A nanobody against N-(5'-phosphoribosyl)anthranilate isomerase

The surface this nanobody covers on a Lachnospiraceae N-(5'-phosphoribosyl)anthranilate isomerase is made largely of loops, with parts of neighbouring helices and strands. It mixes charged side chains, exposed backbone and nonpolar patches. All structures and binding outcomes described here are computed, and none has been checked by experiment.

Target sequence: MEKTDGVKVKICGLRRPEDIQMANRFKPDFIGFVFAKSSRQVDRNTAERLKTLLNPEIRAVGVFVDEEPEQVAGLCRDGVIDMVQLHGEEDREYMERLRNMTHVPVIRAVRVKSREQVLSAEQLPCDYLLLDTYTEGTYGGSGKAFDRELIPSLRKPYFLAGGLRTESVAEAVCRYRPYGVDVSSSLESGGYKDIKKVEAFLKAARGGYAAGGGAGRRTGGKEL

Starting nanobody: QVKLEESGGGLVQAGGSLRLSCAASGSSSTIYRMGWFRQAPGKEREFVADIHWVADSPYYADSVKGRFTIYRDNYKNTVYLQMNSLKPEDTAVYYCNAIDLDFIKNYWGQGTQVTVSS

In silico complex, binder last:
């Protein structure tokens, strides 16, 4: 009863009290507050208010792009976020500096272009990888399927991201056996999270893990 | 409930060595980050070293690189800190820390004193 056997689900881009009510109802394992510039951006005051409404068993992940480490650590110290996702060009020196300021878990996001790139990212002082397989520059080609085939055997747990949809997440979970899945815009209607889409996605993601038979481990991705 | 038990502290002369141990009990979680912090009198607690349990990936503070080695015994759920070439500046209470990466929960030991005399 302490933990659920199954894929973890992170729903990113929460920015309204209604989004928190949805999260509290359907209980993803993680939610994301985006502090970087985007249509889903929140500021500190908004994230702080939303965090007070969030069920404390659901972890808040702050998503950043090349933010000053002191600002990131301040949000952690003040309990606004429980985890950090680095989605920019943050290098080893950045991450080492952050580790000296805060001890919360760190997710390193990677826009996957090669197996070697992913293996190199695994060597950084992060606790998880997030593998973004959604490649904007490959329209008109068949590169999407091949992008996920670039995922190497990993020791660190990873989140599979990059355009996951309810219709495809069960197969992706069954095939790649990630630690978790990350989803944002595909669960929205009119630019906001849609309750029916969120519920359906959670069901599909967790059902995909069960269909895979559970032979592989949740950590480290697919096995040989 | 996860419980952390440190051992191996003590008094040593400068240039000497000690090995700290921290055994974790009361959890069957498979994903941890475990390591050590230290706090000298009148100073804030500072990071020393940790290890990503599953990946077996150690990381060190700059002040201890090359002198300290962290390693794990997965079977015993125990992390070790081998401290060589000890300096008076290493004098501190050393605290074991474990982070459960599944439930994002932090655990601390009660600390063990390391004193390095000049």
């Amino acid at each position: 009863m302490e933990k659920t056997d199954g894929v973890k689900v992170k729903i990113c881009g929460l920015r309204r009290p209604e989004d928190i009510q949805m999260a509290n109802r359907f209980k993803p394992d993680f939610i994301g507050f985006v502090f970087a510039k985007s249509s889903r951006q929140v500021d500190r005051n908004t994230a702080e208010r939303l965090k007070t409404l969030l069920n404390p068993e659901i972890r808040a992940v702050g998503v950043f792009v090349d933010e000053e480490p002191e600002q990131v650590a301040g949000l952690c110290r003040d309990g606004v976020i429980d985890m950090v996702q680095l989605h920019g060009e943050e290098d080893r020196e950045y991450m080492e500096r952050l580790r000296n300021m805060t001890h919360v878990p760190v997710i390193r996001a990677v826009r996957v272009k090669s197996r070697e790139q992913v293996l190199s990212a695994e060597q950084l002082p992060c606790d998880y990888l997030l593998l973004d397989t959604y490649t904007e520059g490959t329209y008109g080609g068949s590169g999407k399927a091949f992008d996920r085939e670039l995922i190497p055997s990993l020791r660190k747990p990873y989140f599979l991201a990059g355009g996951l949809r309810t219709e495809s997440v069960a197969e992706a979970v069954c095939r790649y056996r990630p630690y978790g899945v990350d989803v944002s815009s595909s669960l929205e209607s009119g630019g906001y999270k849609d309750i029916k889409k969120v519920e359906a996605f959670l069901k599909a993601a967790r059902g995909g893990y069960a269909a895979g038979g559970g032979a592989g481990r949740r950590t480290g991705g697919k096995e040989l | 409930q996860v419980k952390l038990e440190e051992s191996g502290g003590g008094l040593v002369q400068a240039g000497g060595s000690l090995r700290l141990s921290c055994a974790a009990s009361g959890s069957s979680s498979t994903i941890y980050r475990m390591g050590w912090f230290r706090q000298a009198p009148g100073k804030e607690r500072e990071f020393v070293a940790d290890i990503h349990w599953v990946a077996d990936s150690p990381y060190y503070a700059d002040s201890v690189k090359g002198r300290f080695t962290i390693y794990r015994d997965n079977y015993k759920n125990t992390v070790y800190l081998q401290m060589n070439s000890l300096k008076p500046e290493d004098t501190a209470v050393y605290y074991c820390n474990a982070i459960d990466l599944d439930f994002i929960k932090n655990y601390w030991g009660q600390g063990t004193q390391v004193t390095v005399s000049s």

Numbering is sequential along each chain, not by an antibody scheme, and residues belong to the binder unless labelled as the target's. Initially, R33 in CDR1 forms a salt bridge with target D127 and hydrogen bonds to the backbone of target H103 and V104. In CDR2, D50 pairs with target R99, while Y59 lies against target E96, R99 and P125. CDR3 sets L101 and I104 against target P105.

The first variant carries S29→G, L101→N, F103→H and I104→V. Following these replacements, the target is predicted to be bound far worse than by the parent sequence, meaning the best design so far. N101 keeps the backbone hydrogen bond to target Y128 but loses leucine's packing, V104 no longer reaches target M83 or P105, and H103 loses a backbone bond to target R59. Position 29 makes no lasting contact. The pose shifts, plausibly because CDR3 offers less nonpolar surface.

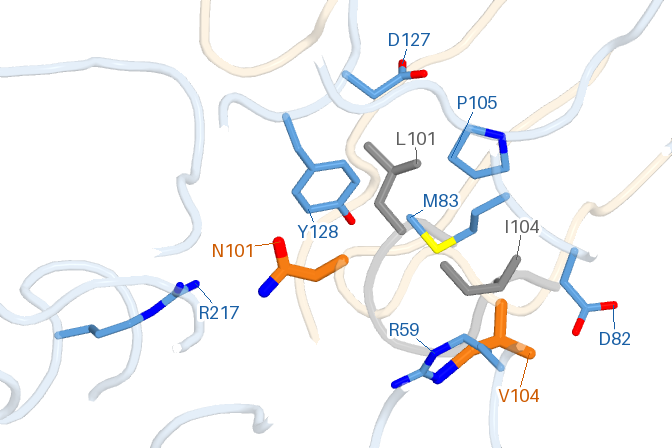
I104→V and L101→N near target M83, P105 and Y128, with old side chains gray, new ones orange and target residues blue. These views use one predicted model apiece and draw its polar contacts as dashes; only those that persist from model to model count as bonds in the text.

The R33→D, A55→Q and I104→Q variant is expected to leave the nanobody much less able to bind. It cannot be placed reliably, so only the old contacts offer clues. Aspartate would face the like charge of target D127, while glutamines would add bulk beside target K156 and polarity beside target M83.

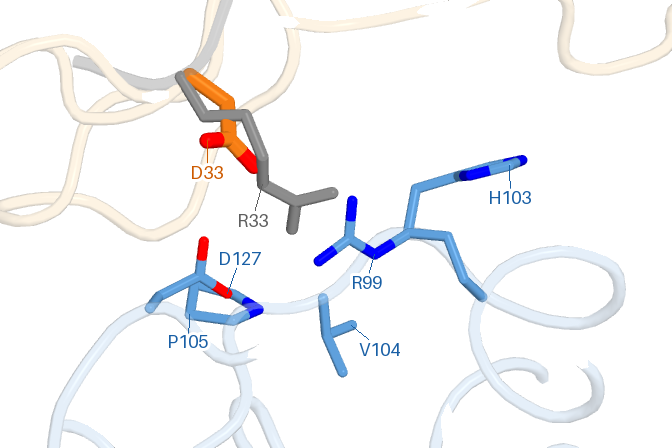
R33→D laid onto the earlier pose, near target R99 and D127.

Benchmarked against the parent sequence, the S57→I, D100→E and N106→S variant ranks higher for predicted binding and becomes the new parent. Serine 57 only grazes target K156, whereas isoleucine rests against target E122. Framework F47 also gains contacts with target R99 and N100. Positions 100 and 106 make no stable contact before or after, so the added packing may explain the gain, although no replacement is isolated.

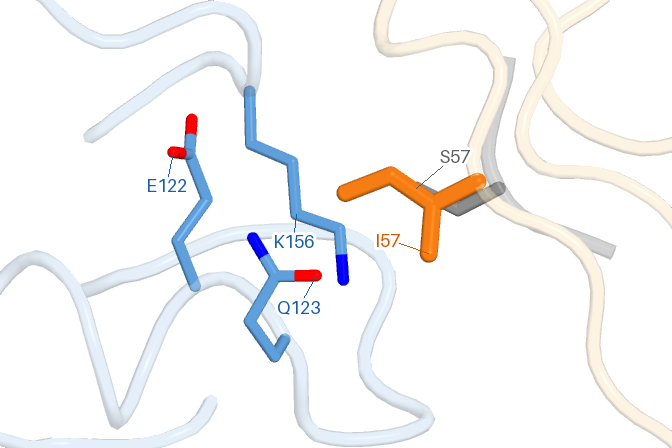
S57→I beside target E122, Q123 and K156.

Together, Y32→N, D50→N, Y59→R and D102→G appear strongly detrimental to predicted binding, and no dependable pose emerges. In the parent, Y32 touches target Y128 and P157, and Y59 now hydrogen bonds to target K156 and the backbone of target Q123 and L124. Losing both rings, along with the charge that pairs D50 with target R99, probably removes several supports at once.

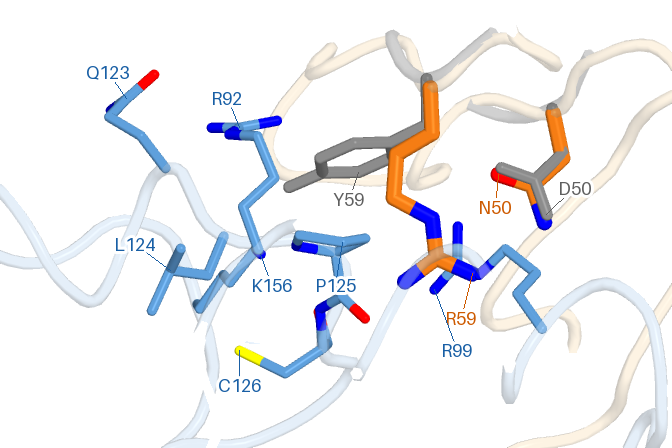
Y59→R and D50→N laid onto the earlier pose, near target R99, P125 and K156.

Following F103→R alone, the target is predicted to be bound better than by the parent sequence, and the replacement is kept. Phenylalanine scarcely meets target R59, whereas R103 makes a backbone hydrogen bond to it. I99 gains packing against target H103, and L101 against target P105 and D127. Since no new salt bridge appears, arginine may act by helping CDR3 settle.

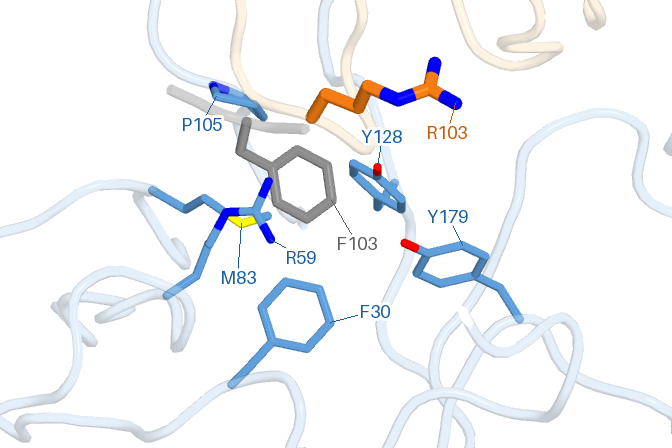
F103→R with target R59, P105 and Y128.

The D102→N variant is computed to leave the binder far less able to engage the target. Both side chains only brush the surface near target Y179, so direct contacts do not explain the loss. The pose shifts, however, separating I57 from target E122 and Y59 from target Q123. The negative charge may help orient the binder.

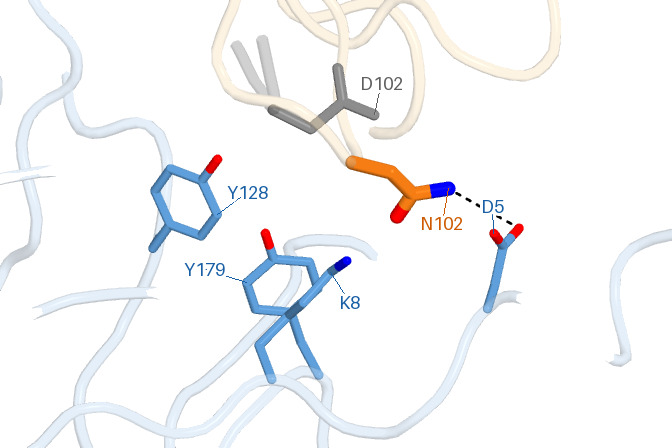
D102→N near target D5, K8, Y128 and Y179.

Set against the parent sequence, the R33→Q, Y59→L, I99→H and L101→V variant ranks far lower for predicted binding, with no trustworthy placement. Glutamine cannot form the salt bridge to target D127, and leucine lacks the hydrogen-bonding hydroxyl of Y59. The CDR3 replacements may also disturb packing around target H103 and P105.

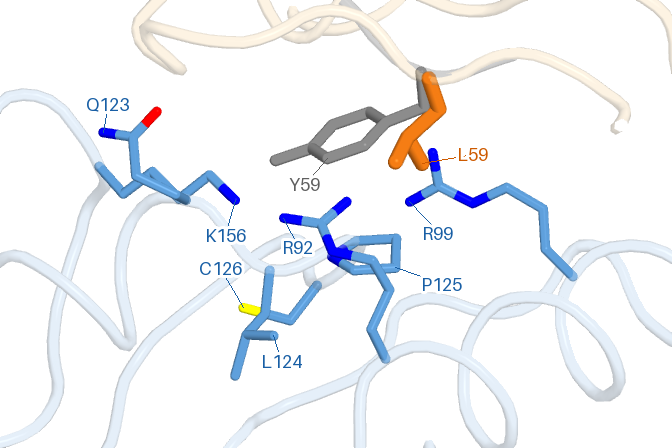
Y59→L laid onto the earlier pose, near target Q123, L124 and K156.

The combination of R33→N, D50→E, I99→S and I104→K appears highly detrimental to modelled binding and leaves the pose uncertain. It removes the charge facing target D127, lengthens the partner of target R99 and shrinks the side chain on target H103. Lysine would also bring a charge against nonpolar target M83 and P105.

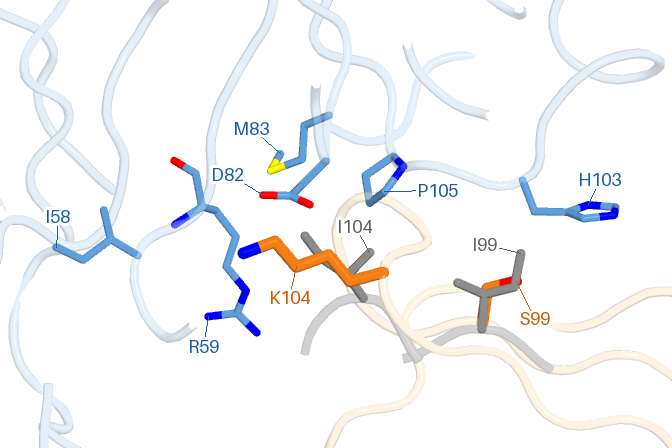
I104→K and I99→S laid onto the earlier pose, near target M83, H103 and P105.

Following R33→Y, D102→W, R103→E and I104→E, the target is expected to be bound much more weakly than by the parent sequence. No reliable complex is obtained. Possible causes include the lost pairing with target D127, a bulky ring at position 102, and a carboxylate where I104 meets target D82 and M83.

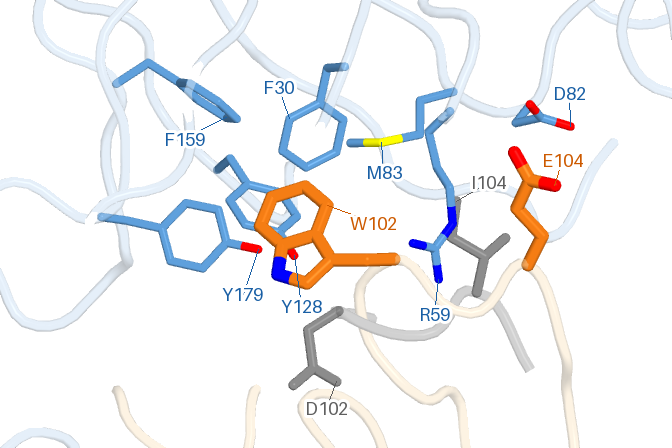
I104→E and D102→W laid onto the earlier pose, near target D82, M83 and Y179.

The I31→F, V54→L and R103→Y variant is predicted to leave the nanobody far less able to bind, and its position is unresolved. In the parent, I31 sits against target P157 and Y179, where phenylalanine might be too large. V54 and R103 make backbone bonds to target R155 and R59 respectively, which say little about side-chain preference.

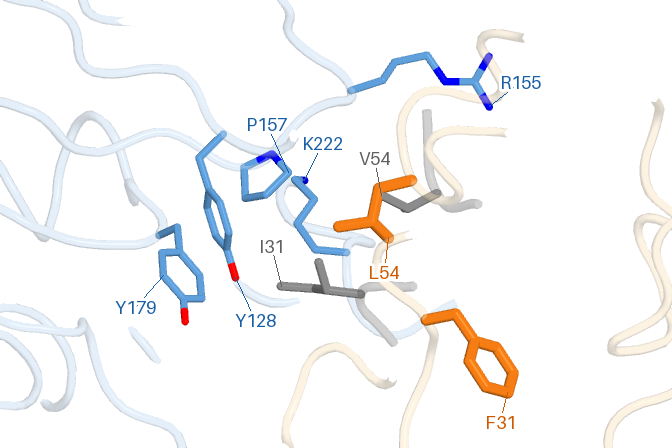
V54→L and I31→F laid onto the earlier pose, near target R155, P157 and Y179.

Compared with the parent sequence, the R33→N, Y59→H and I104→K variant ranks much lower for predicted binding and finds no convincing pose. Asparagine forfeits the salt bridge to target D127, histidine may fall short of the target backbone that tyrosine reaches, and lysine probably suits target M83 and P105 poorly.

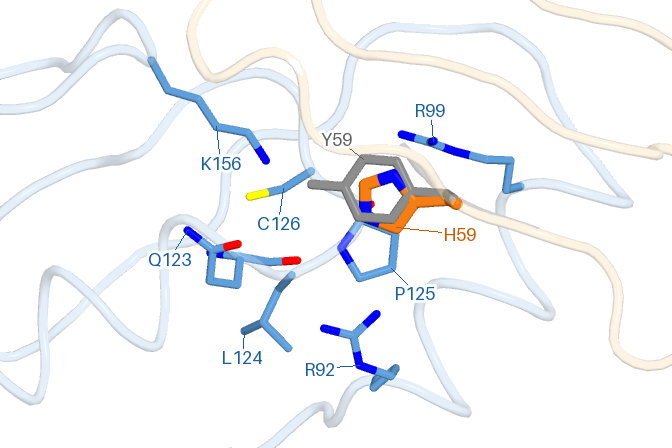
Y59→H laid onto the earlier pose, near target Q123, L124 and P125.

Jointly, I31→T, V54→F, I57→N and I99→L appear very damaging to predicted binding. F54 gains packing along target R155, K156 and P157, and position 99 moves from target H103 to target P105. In the shifted pose, however, T31 leaves target P157 and Y179, N57 only skims target E122, and H52 loses its bond to the backbone of target D127. The new contacts seem not to repay these losses.

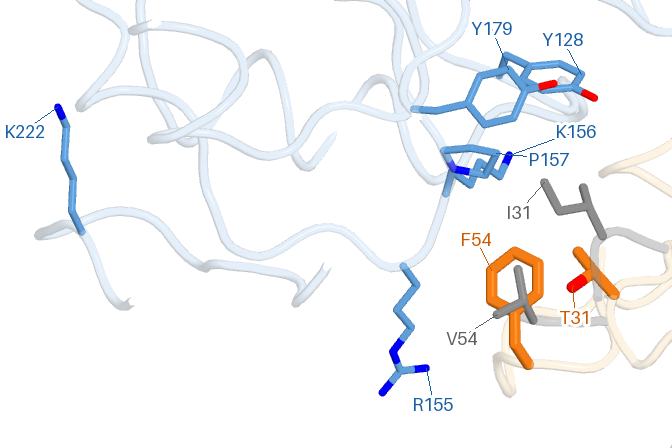
V54→F and I31→T near target R155, K156, P157 and Y179.

Following D56→R, Y59→P and R103→F, modelled binding is far poorer than for the parent sequence. The pose shifts and R56 reaches target Q123, but P59 rests on target R99 without tyrosine's hydrogen bonds. F103 loses the backbone bond to target R59, undoing an earlier favorable replacement.

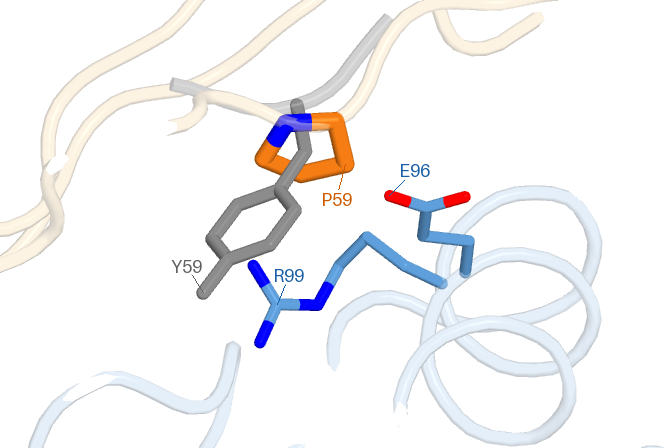
Y59→P near target E96 and R99, with the old binder laid onto the new pose.

The R33→K variant is expected to leave the binder much less able to hold the target, and it yields no credible pose. Lysine retains the positive charge, so charge alone seems insufficient. Arginine's longer reach and flat guanidinium group probably let it pair with target D127 while lying against target R99, despite that residue's like charge.

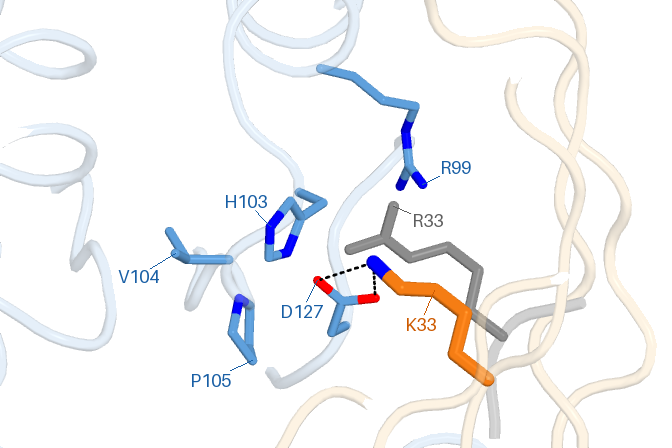
R33→K among target R99, H103, V104 and D127.

Benchmarked against the parent sequence, the Y32→V, V54→L, I104→P and K105→R variant ranks higher for predicted binding and is adopted. P104 keeps contact with target R59, M83 and P105 and adds target F30 and Y128, suggesting that its compact ring suits this patch. Two positions without steady partners in the parent now engage: V32 meets target P157, and R105 forms a salt bridge with target E57, though close to the like charge of target R59. As the pose shifts, L54 loses the backbone bond to target R155 and I57 leaves target E122. The credit cannot be assigned to any one replacement.

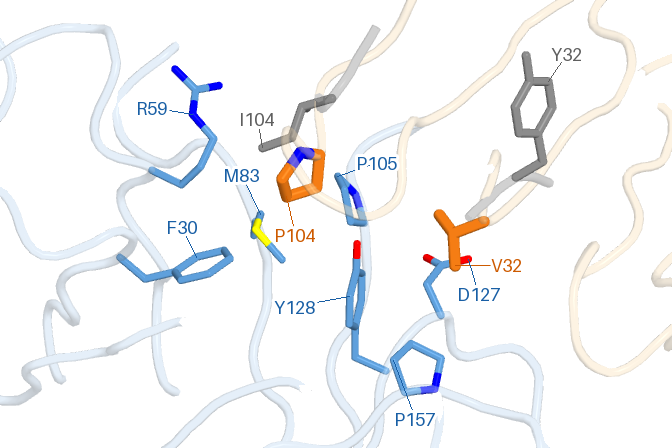
I104→P and Y32→V with target F30, M83, P105, Y128 and P157.

This variant is the best overall, with predicted binding far better than at the start. It carries Y32→V, V54→L, S57→I, D100→E, F103→R, I104→P, K105→R and N106→S.

Final sequence: QVKLEESGGGLVQAGGSLRLSCAASGSSSTIVRMGWFRQAPGKEREFVADIHWLADIPYYADSVKGRFTIYRDNYKNTVYLQMNSLKPEDTAVYYCNAIELDRPRSYWGQGTQVTVSS

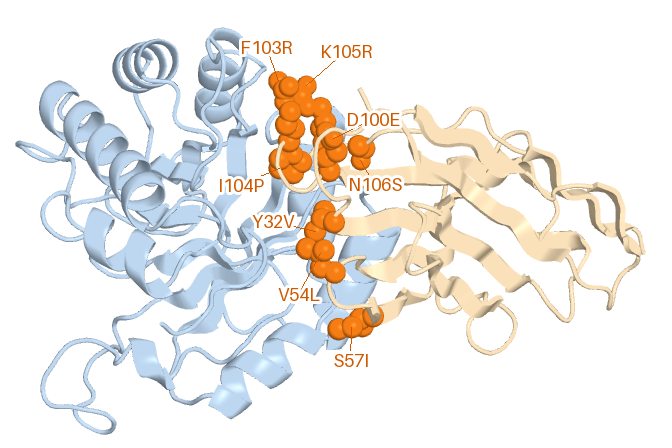
The whole final complex, with the target pale blue, the binder pale orange and side chains that differ from the start as orange spheres.

The predictions favor a binder that keeps arginine at 33 against target D127 and has aspartate at 102 and arginine at 103, the preferences supported by single replacements. In the final model, D102 pairs with target R218, and both R103 and R105 with target E57. Less directly, the results favor aspartate at 50 opposite target R99, tyrosine at 59 to bond with the backbone of target Q123 and L124, and nonpolar side chains at 57, 101 and 104, with L101 on target Y128 and P104 on the patch around target M83. They argue against replacing R33, even with lysine, neutralizing D102, or introducing combinations that put polar or charged groups at these packing positions.